Reshaping an antibody interface on a sigma-70-like protein

The antibody Fv studied here covered a mostly helical surface of a sigma-70-like protein from Micromonosporaceae, where arginines and glutamates lay beside hydrophobic side chains and a short loop. All structures and binding outcomes were computed, not measured.

Target sequence: MLTRHAGPSTVGETQRPPMEIMLRSLPAEHREVIVATYFRGRTTREAAQVLGLAPATVNALLYQAMRGLNRMVATYRRPV

Starting antibody: VH: QVQLQESGPGLVAPSQSLSITCTVSGFDLDEARLNWVRQPPGKGLEWLGMINVLDDKSYNSALKSRLSISKDNSKSQVFLKMNSLHTDDTARYYCARQQLHRLAYWGQGTTVTVSS VL: DIVLTQSPASLSASVGETVTITCRASGNIGNYLAWYQQKQGKSPQLLVYYASKLADGVPSRFSGSGSGTQYSLKINSLQPDDFGSYYCQHSTDDRITFGGGTKLEIK

Modelled complex:
Amino acid sequence: MLTRHAGPSTVGETQRPPMEIMLRSLPAEHREVIVATYFRGRTTREAAQVLGLAPATVNALLYQAMRGLNRMVATYRRPV
Amino acid sequence: QVQLQESGPGLVAPSQSLSITCTVSGFDLDEARLNWVRQPPGKGLEWLGMINVLDDKSYNSALKSRLSISKDNSKSQVFLKMNSLHTDDTARYYCARQQLHRLAYWGQGTTVTVSS
Amino acid sequence: DIVLTQSPASLSASVGETVTITCRASGNIGNYLAWYQQKQGKSPQLLVYYASKLADGVPSRFSGSGSGTQYSLKINSLQPDDFGSYYCQHSTDDRITFGGGTKLEIK
């Protein structure tokens, strides 16, 4: 089971899909950079070593992954 | 340094089950996809399945009903189980660590012979 | 499922020659193609990934090319150590496919 490093969520009216569902919806390369950094606490340089990438490529993939996650959250919040 | 080492039973009778262990070092199992690949004598490489960073498993469609992959992060081990063996399952079995779209690190492989 | 067809299945060549091995995919694979070398009795070793990028430590006489459904591995100036089998490979998020292999033999 993955362990988050994010702080606690505040109580509110908005909802999002469970994190595991969102991670499974990402392309594998986006998922792997999120897991290495956000969930496993690796620095960009460490994640680059783990994944066999240049650090700049890790940064680009993280940016793309976070945009994907934000898009999923924004779409999920739409009124029923 | 990344290392993978397979260990298995060597000789197994038909209709029995095969269990192979991949012991890894130099990386965290939670950070990489791990794949199983086999190679029958004199033949090509055949992908068997994988376990990803979320512990989801995928299997070769032709073999899916007989395969099971699991891992134990505390022992740095990934396991392959194959049921209902027959002589065509005789092969060298490899585990391999995936980096994005490539199998960058391979174990030495372990030979399994299925014979009466 | 994507099928990878390698050709030729076997090839004889002399030291110093240049050879080309091809891999055809049954559909567009977006340059997610890797090449492996396997010497007799050894594990496969990565040569090329993302169609054209050399893995660390691979001599520059190896090169990969192609796009869409057609990919090639070229070996310039064959050395004695280059003889063995070569495999192409494609991956999606949850599957890996290998080509049938090409055996490169000394003539």

Residues were numbered sequentially along each chain. Each candidate was made from the running best, initially the starting antibody, and compared with it.

The first candidate combined heavy-chain Q99F with light-chain Y32R. Gln99 had hydrogen-bonded to the backbone of target Val50 and packed on target Leu51, while Tyr32 grazed target Glu29. The predicted effect was unfavorable for binding. Phe99 lay against target Leu51 and Gly52, and Arg32 paired with Glu29, but these contacts apparently could not offset the lost hydrogen bond.

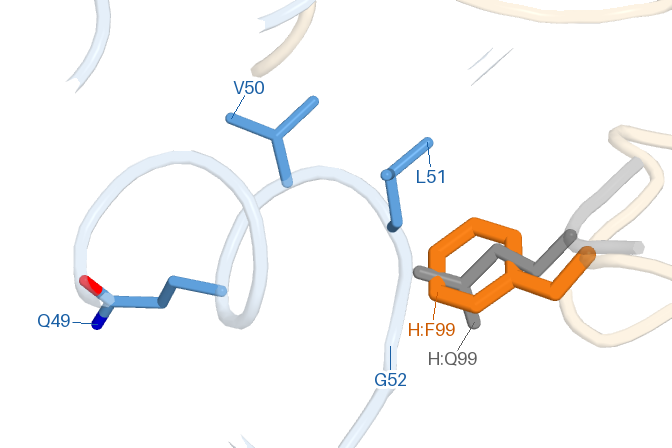
Heavy-chain Q99F is shown with the old side chain in gray, the new one in orange, and target Gln49, Val50, Leu51 and Gly52 in blue. Here and below, any dashes link polar atoms that lie close in one sampled model; the description keeps to bonds found in a majority of the models.

In heavy-chain D56R/R97N, Asp56 had formed a salt bridge with target Arg24, and Arg97 a hydrogen bond to the target Val50 backbone. This variant greatly reduced predicted binding. No reliable complex emerged; placing one arginine opposite another may have contributed through repulsion.

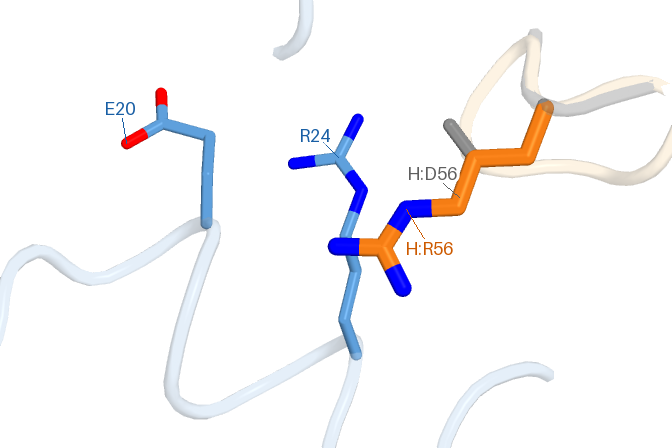
Heavy-chain D56R is overlaid on the earlier pose, near target Glu20 and Arg24.

Heavy-chain R33N/R97K replaced Arg33, the salt-bridge partner of target Glu32, together with Arg97. The antibody was expected to bind far worse. Its placement became uncertain, perhaps because asparagine lacks the charge to pair with Glu32 and lysine cannot reproduce arginine's hydrogen-bonding geometry.

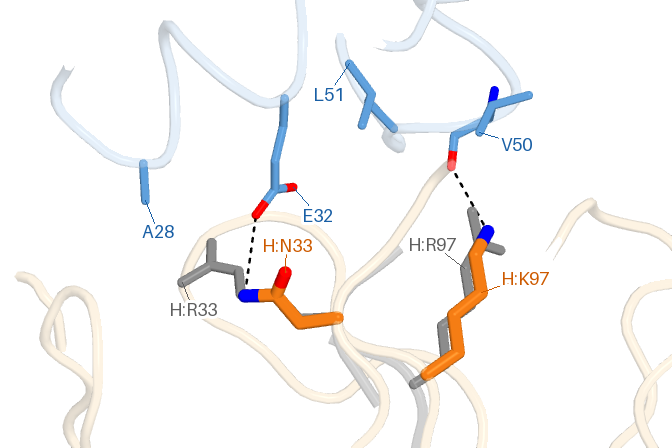
Heavy-chain R33N/R97K is shown with target Ala28, Glu32, Val50 and Leu51.

Next came heavy-chain E31D/L54Y/R97L/R102D. Glu31 had paired with target Arg42, Leu54 had packed on target Leu2, Leu23, Arg24 and Arg31, and Arg97 and Arg102 had bonded to the target backbone at Val50 and Gly52. The computed effect was strongly unfavorable. Without a dependable structure, the loss could not be traced to any one change.

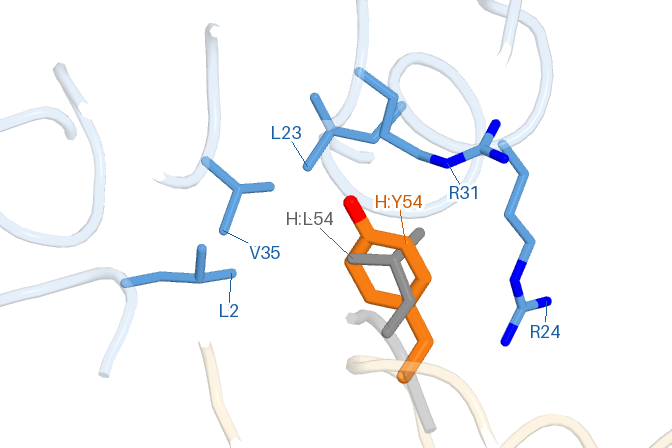
Heavy-chain L54Y is shown among target Leu2, Leu23, Arg24, Arg31 and Val35.

Heavy-chain D30N/V53I/R97T was joined by light-chain D93L. Besides Arg97, this altered Asp30, paired with target Arg40; Val53, resting on target Arg31, Glu32 and Val35; and Asp93, bonded to the target Ala28 backbone. Predicted binding fell sharply, and no clear docking arrangement remained. Losing several polar interactions together was a plausible cause.

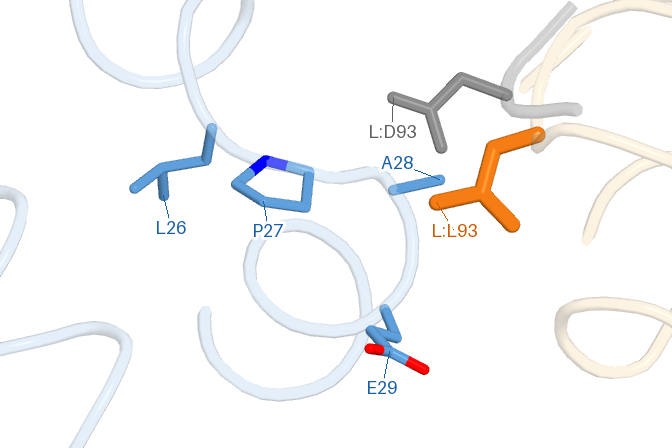
Light-chain D93L is overlaid on the earlier pose, beside target Leu26, Pro27, Ala28 and Glu29.

Heavy-chain L54I/D56E/Q99Y/L100N changed Leu54 and Asp56, both against target Arg24; Gln99, bonded to target Val50; and Leu100, packed on target Glu29 and Leu53. The antibody was predicted to bind worse. Glu56 kept the salt bridge and Asn100 hydrogen-bonded to Glu29, but Ile54 lost target Leu2. Tyr99, like phenylalanine earlier, gave up the backbone bond, a possible shared weakness.

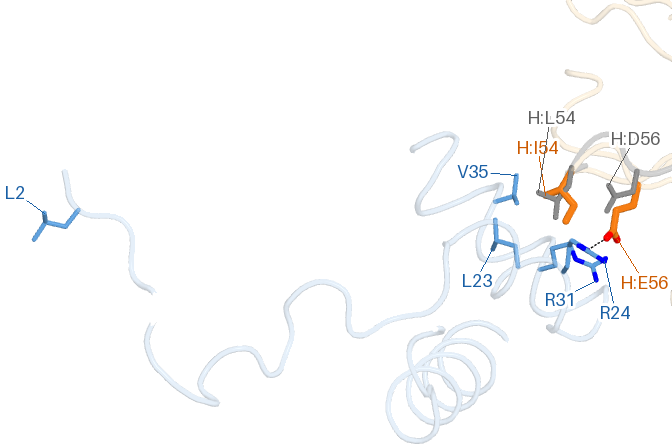
Heavy-chain L54I/D56E is shown with target Leu2, Leu23, Arg24, Arg31 and Val35.

Heavy-chain R33D/L54Y/Q99E/L100W altered the partner of target Glu32, both packing leucines and the glutamine bonded to target Val50. The modelled effect was highly unfavorable, with no trustworthy pose. Asp33 would have faced a like charge, and the aromatic rings may have been too bulky.

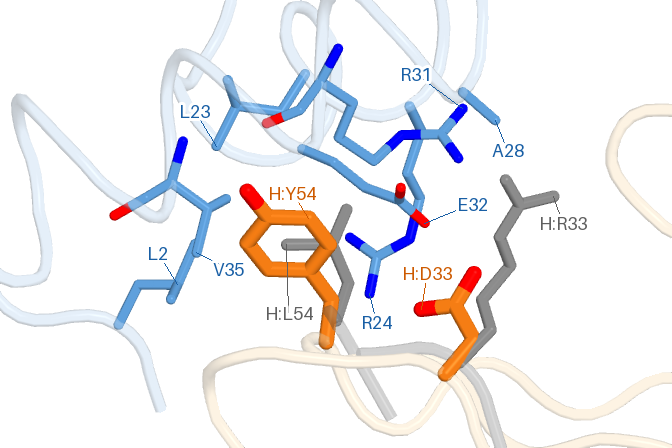
Heavy-chain R33D/L54Y is overlaid on the earlier pose, near target Leu23, Arg24, Arg31 and Glu32.

Heavy-chain A32F was paired with light-chain Y32K. Ala32 had made no steady contact, and Tyr32 only brushed target Glu29. This variant improved predicted binding and became the running best. Phe32 packed on target Val50 and Leu51, and heavy-chain Gln99 gained a bond to the Leu51 backbone. Lys32 found no steady partner, so covering the hydrophobic patch was the likelier explanation, although neither change was tried alone.

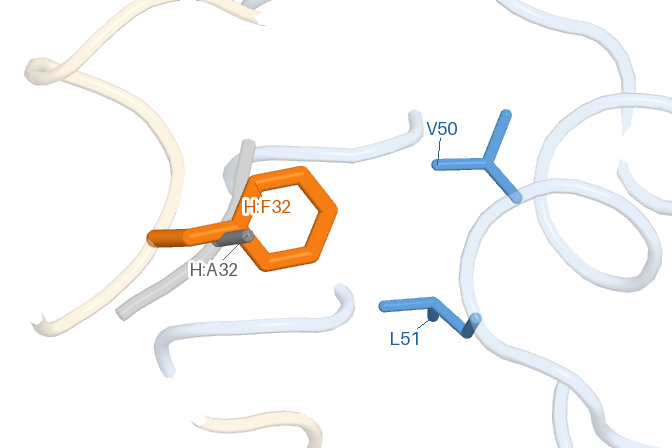
Heavy-chain A32F is shown beside target Val50 and Leu51.

In heavy-chain R33A/R97M, Arg33 had still paired with target Glu32, whereas Arg97 now scarcely reached target Val50. The antibody was expected to bind worse. Neither replacement held a contact, and heavy-chain Phe32 slipped off target Leu51. The missing salt bridge probably mattered, though a defined complex survived without either arginine.

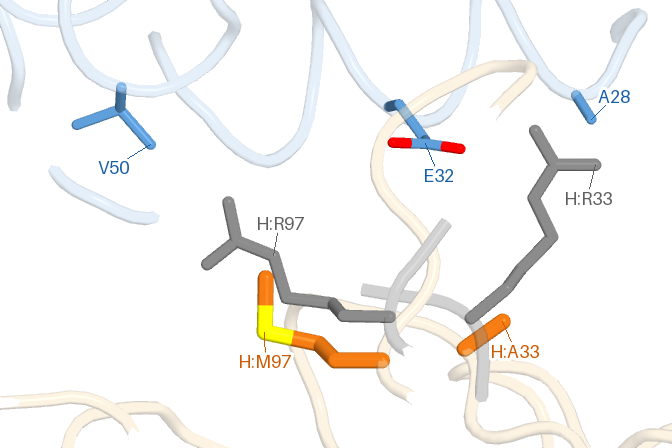
Heavy-chain R33A/R97M is shown with target Ala28, Glu32 and Val50.

Heavy-chain V53L/L100M replaced a valine that by now only grazed target Arg31 and a leucine lying on target Glu29 and Leu53. The predicted effect was favorable, making this the running best. Heavy-chain Leu53 reached target Leu2, Arg31 and Val35, while Met100 added target Leu51 to its contacts. Longer, flexible hydrophobic side chains seemed to fill the space better.

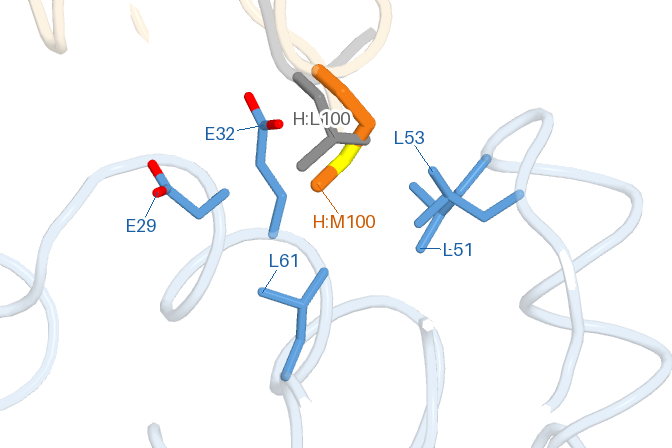
Heavy-chain L100M is shown with target Glu29, Glu32, Leu51, Leu53 and Leu61.

Heavy-chain D30N/L53W changed that new leucine and Asp30, which touched target Leu2 and paired with target Arg40. Computed binding dropped steeply. Asn30 lost the salt bridge, and although Trp53 packed on target Arg31, Glu32 and Val35, heavy-chain Leu54 lost target Leu23 and Arg31. The large indole may have displaced its neighbor.

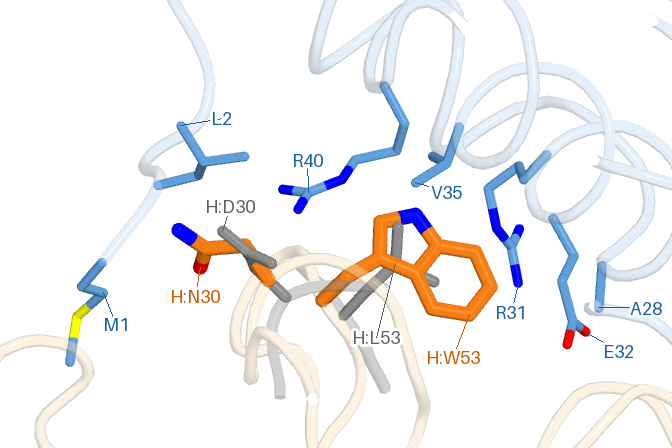
Heavy-chain D30N/L53W is shown with target Leu2, Arg31, Glu32, Val35 and Arg40.

In heavy-chain D28S/F32Y, Asp28 had paired with target Arg40 and Phe32 had packed on target Val50. The antibody was predicted to bind worse. Both replacements barely reached those partners, and heavy-chain Asp30 also lost its bridge to Arg40. Removing a charge and bringing a hydroxyl toward a hydrophobic patch could each have been costly.

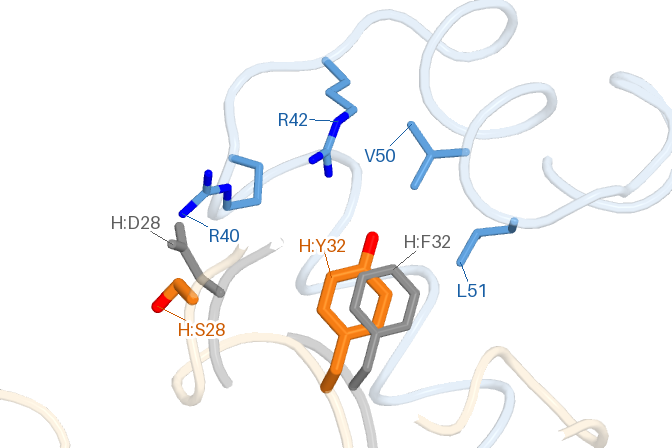
Heavy-chain D28S/F32Y is shown with target Arg40, Arg42, Val50 and Leu51.

Heavy-chain L34V and light-chain I96V shortened residues with no steady target contact. The computed effect was essentially neutral, and the running best stood. Neither valine engaged the target, consistent with conservative changes outside the contact surface.

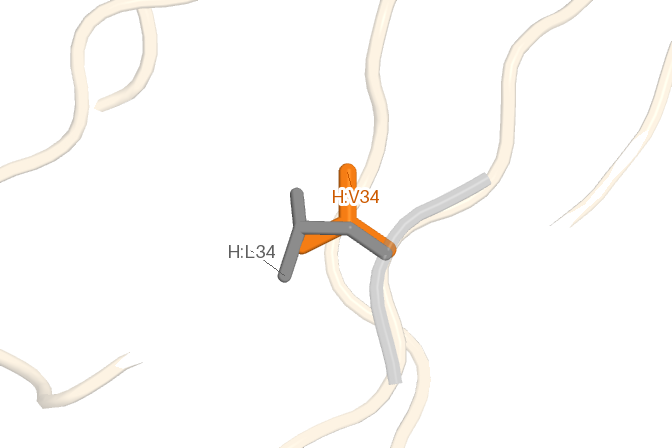
Heavy-chain L34V is shown, with no target residue close enough to draw.

Heavy-chain E31D/L53D/L54V/D56N altered Glu31, paired with target Arg40 and Arg42, and the residues covering target Leu23, Arg24, Arg31 and Val35. Predicted binding was greatly reduced, and no convincing complex formed. Poorer hydrophobic packing and loss of the charge facing Arg24 were both plausible causes.

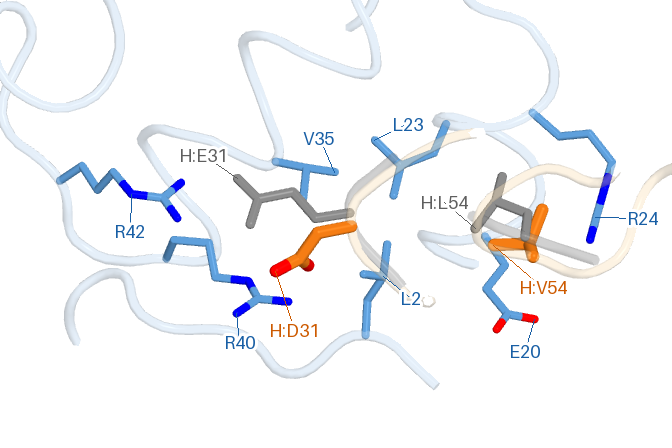
Heavy-chain E31D/L54V is overlaid on the earlier pose, near target Leu23, Arg24, Arg40 and Arg42.

Heavy-chain L34V/H101T was combined with light-chain K53N/I96V. Only His101 had steadily touched the target, at Glu29. The antibody was expected to bind better and became the running best. Thr101 kept that contact, while heavy-chain Met100 gained packing on target Val33 and a backbone hydrogen bond with target Glu32. Other contacts were lost, leaving the gain poorly explained. Since the valine pair alone had been neutral, H101T or K53N probably contributed.

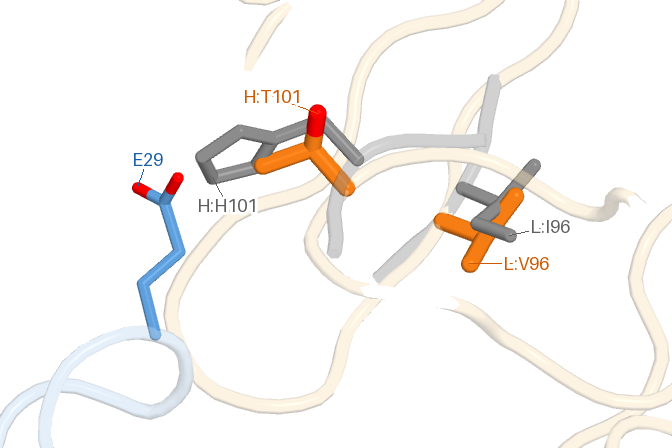
Heavy-chain H101T and light-chain I96V are shown with target Glu29.

In heavy-chain R33N/L53V, Arg33 had paired with target Glu32 while sitting near the like-charged target Arg31, and Leu53 had packed on target Arg31 and Val35. The predicted effect was unfavorable. Asn33 merely brushed Glu32, and Val53 barely reached Arg31. Any relief of repulsion was apparently outweighed by the lost bridge and packing.

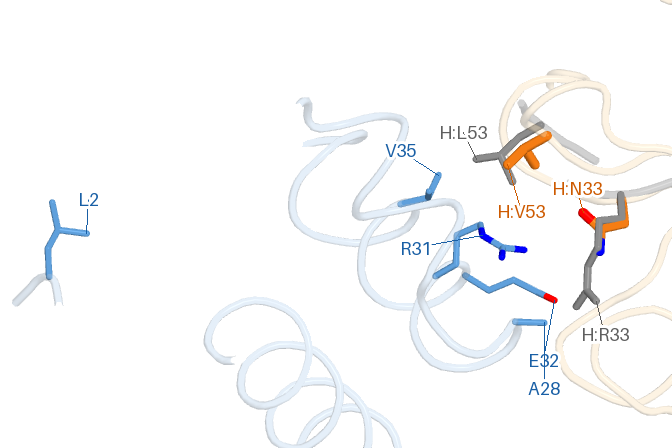
Heavy-chain R33N/L53V is shown with target Leu2, Ala28, Arg31, Glu32 and Val35.

Heavy-chain D30T was paired with light-chain D94T. Asp30 now only grazed target Val35 and Arg40, while Asp94 paired with target Arg31. Predicted binding hardly moved, and the running best was retained. Thr30 barely touched Val35 and Thr94 lost the bridge, but heavy-chain Leu54 regained packing on Arg31, perhaps in compensation.

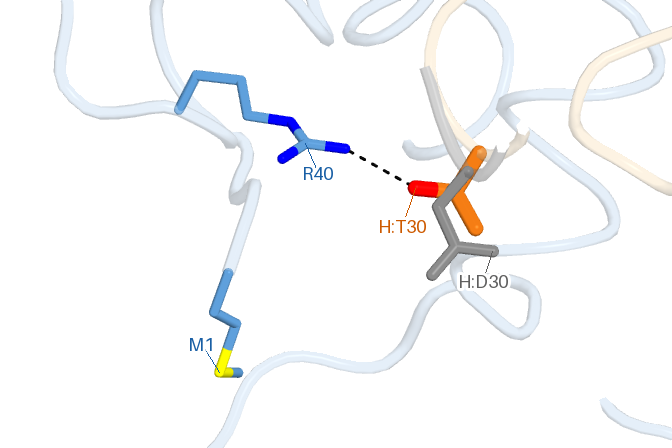
Heavy-chain D30T is shown with target Met1 and Arg40.

The best design overall carried heavy-chain A32F/L34V/V53L/L100M/H101T and light-chain Y32K/K53N/I96V, and was predicted to bind far better than the starting antibody. In its confidently modelled complex, light-chain Lys32 also paired with target Glu29.

Final antibody: VH: QVQLQESGPGLVAPSQSLSITCTVSGFDLDEFRVNWVRQPPGKGLEWLGMINLLDDKSYNSALKSRLSISKDNSKSQVFLKMNSLHTDDTARYYCARQQMTRLAYWGQGTTVTVSS VL: DIVLTQSPASLSASVGETVTITCRASGNIGNKLAWYQQKQGKSPQLLVYYASNLADGVPSRFSGSGSGTQYSLKINSLQPDDFGSYYCQHSTDDRVTFGGGTKLEIK

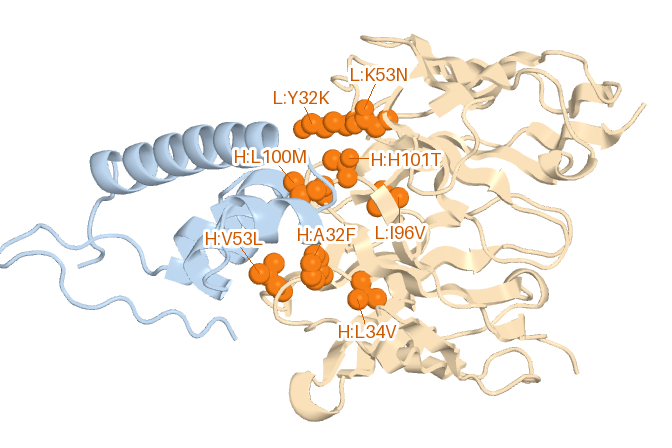
The final complex is shown with the target in pale blue, the antibody in pale orange, and side chains that differ from the start as orange spheres.

For this target, the predictions favored hydrophobic packing bordered by complementary charges. On the heavy chain, that meant phenylalanine at 32 against target Val50, flexible methionine at 100 over target Val33, Leu51 and Leu53, and leucines at 53 and 54 against target Val35 and Leu23, respectively. They favored acids at heavy-chain 28, 31 and 56 facing target Arg40, Arg42 and Arg24, and arginine at 33 facing target Glu32. Heavy-chain Gln99 and Arg102 supplied hydrogen bonds to the target backbone from Val50 to Gly52.

The predictions disfavored candidates that removed or reversed those charges, put aromatic rings at heavy-chain 53, 54 or 99, or replaced heavy-chain Arg97, despite its fading direct contact. Because changes always came in groups, these preferences remained inferences about individual positions.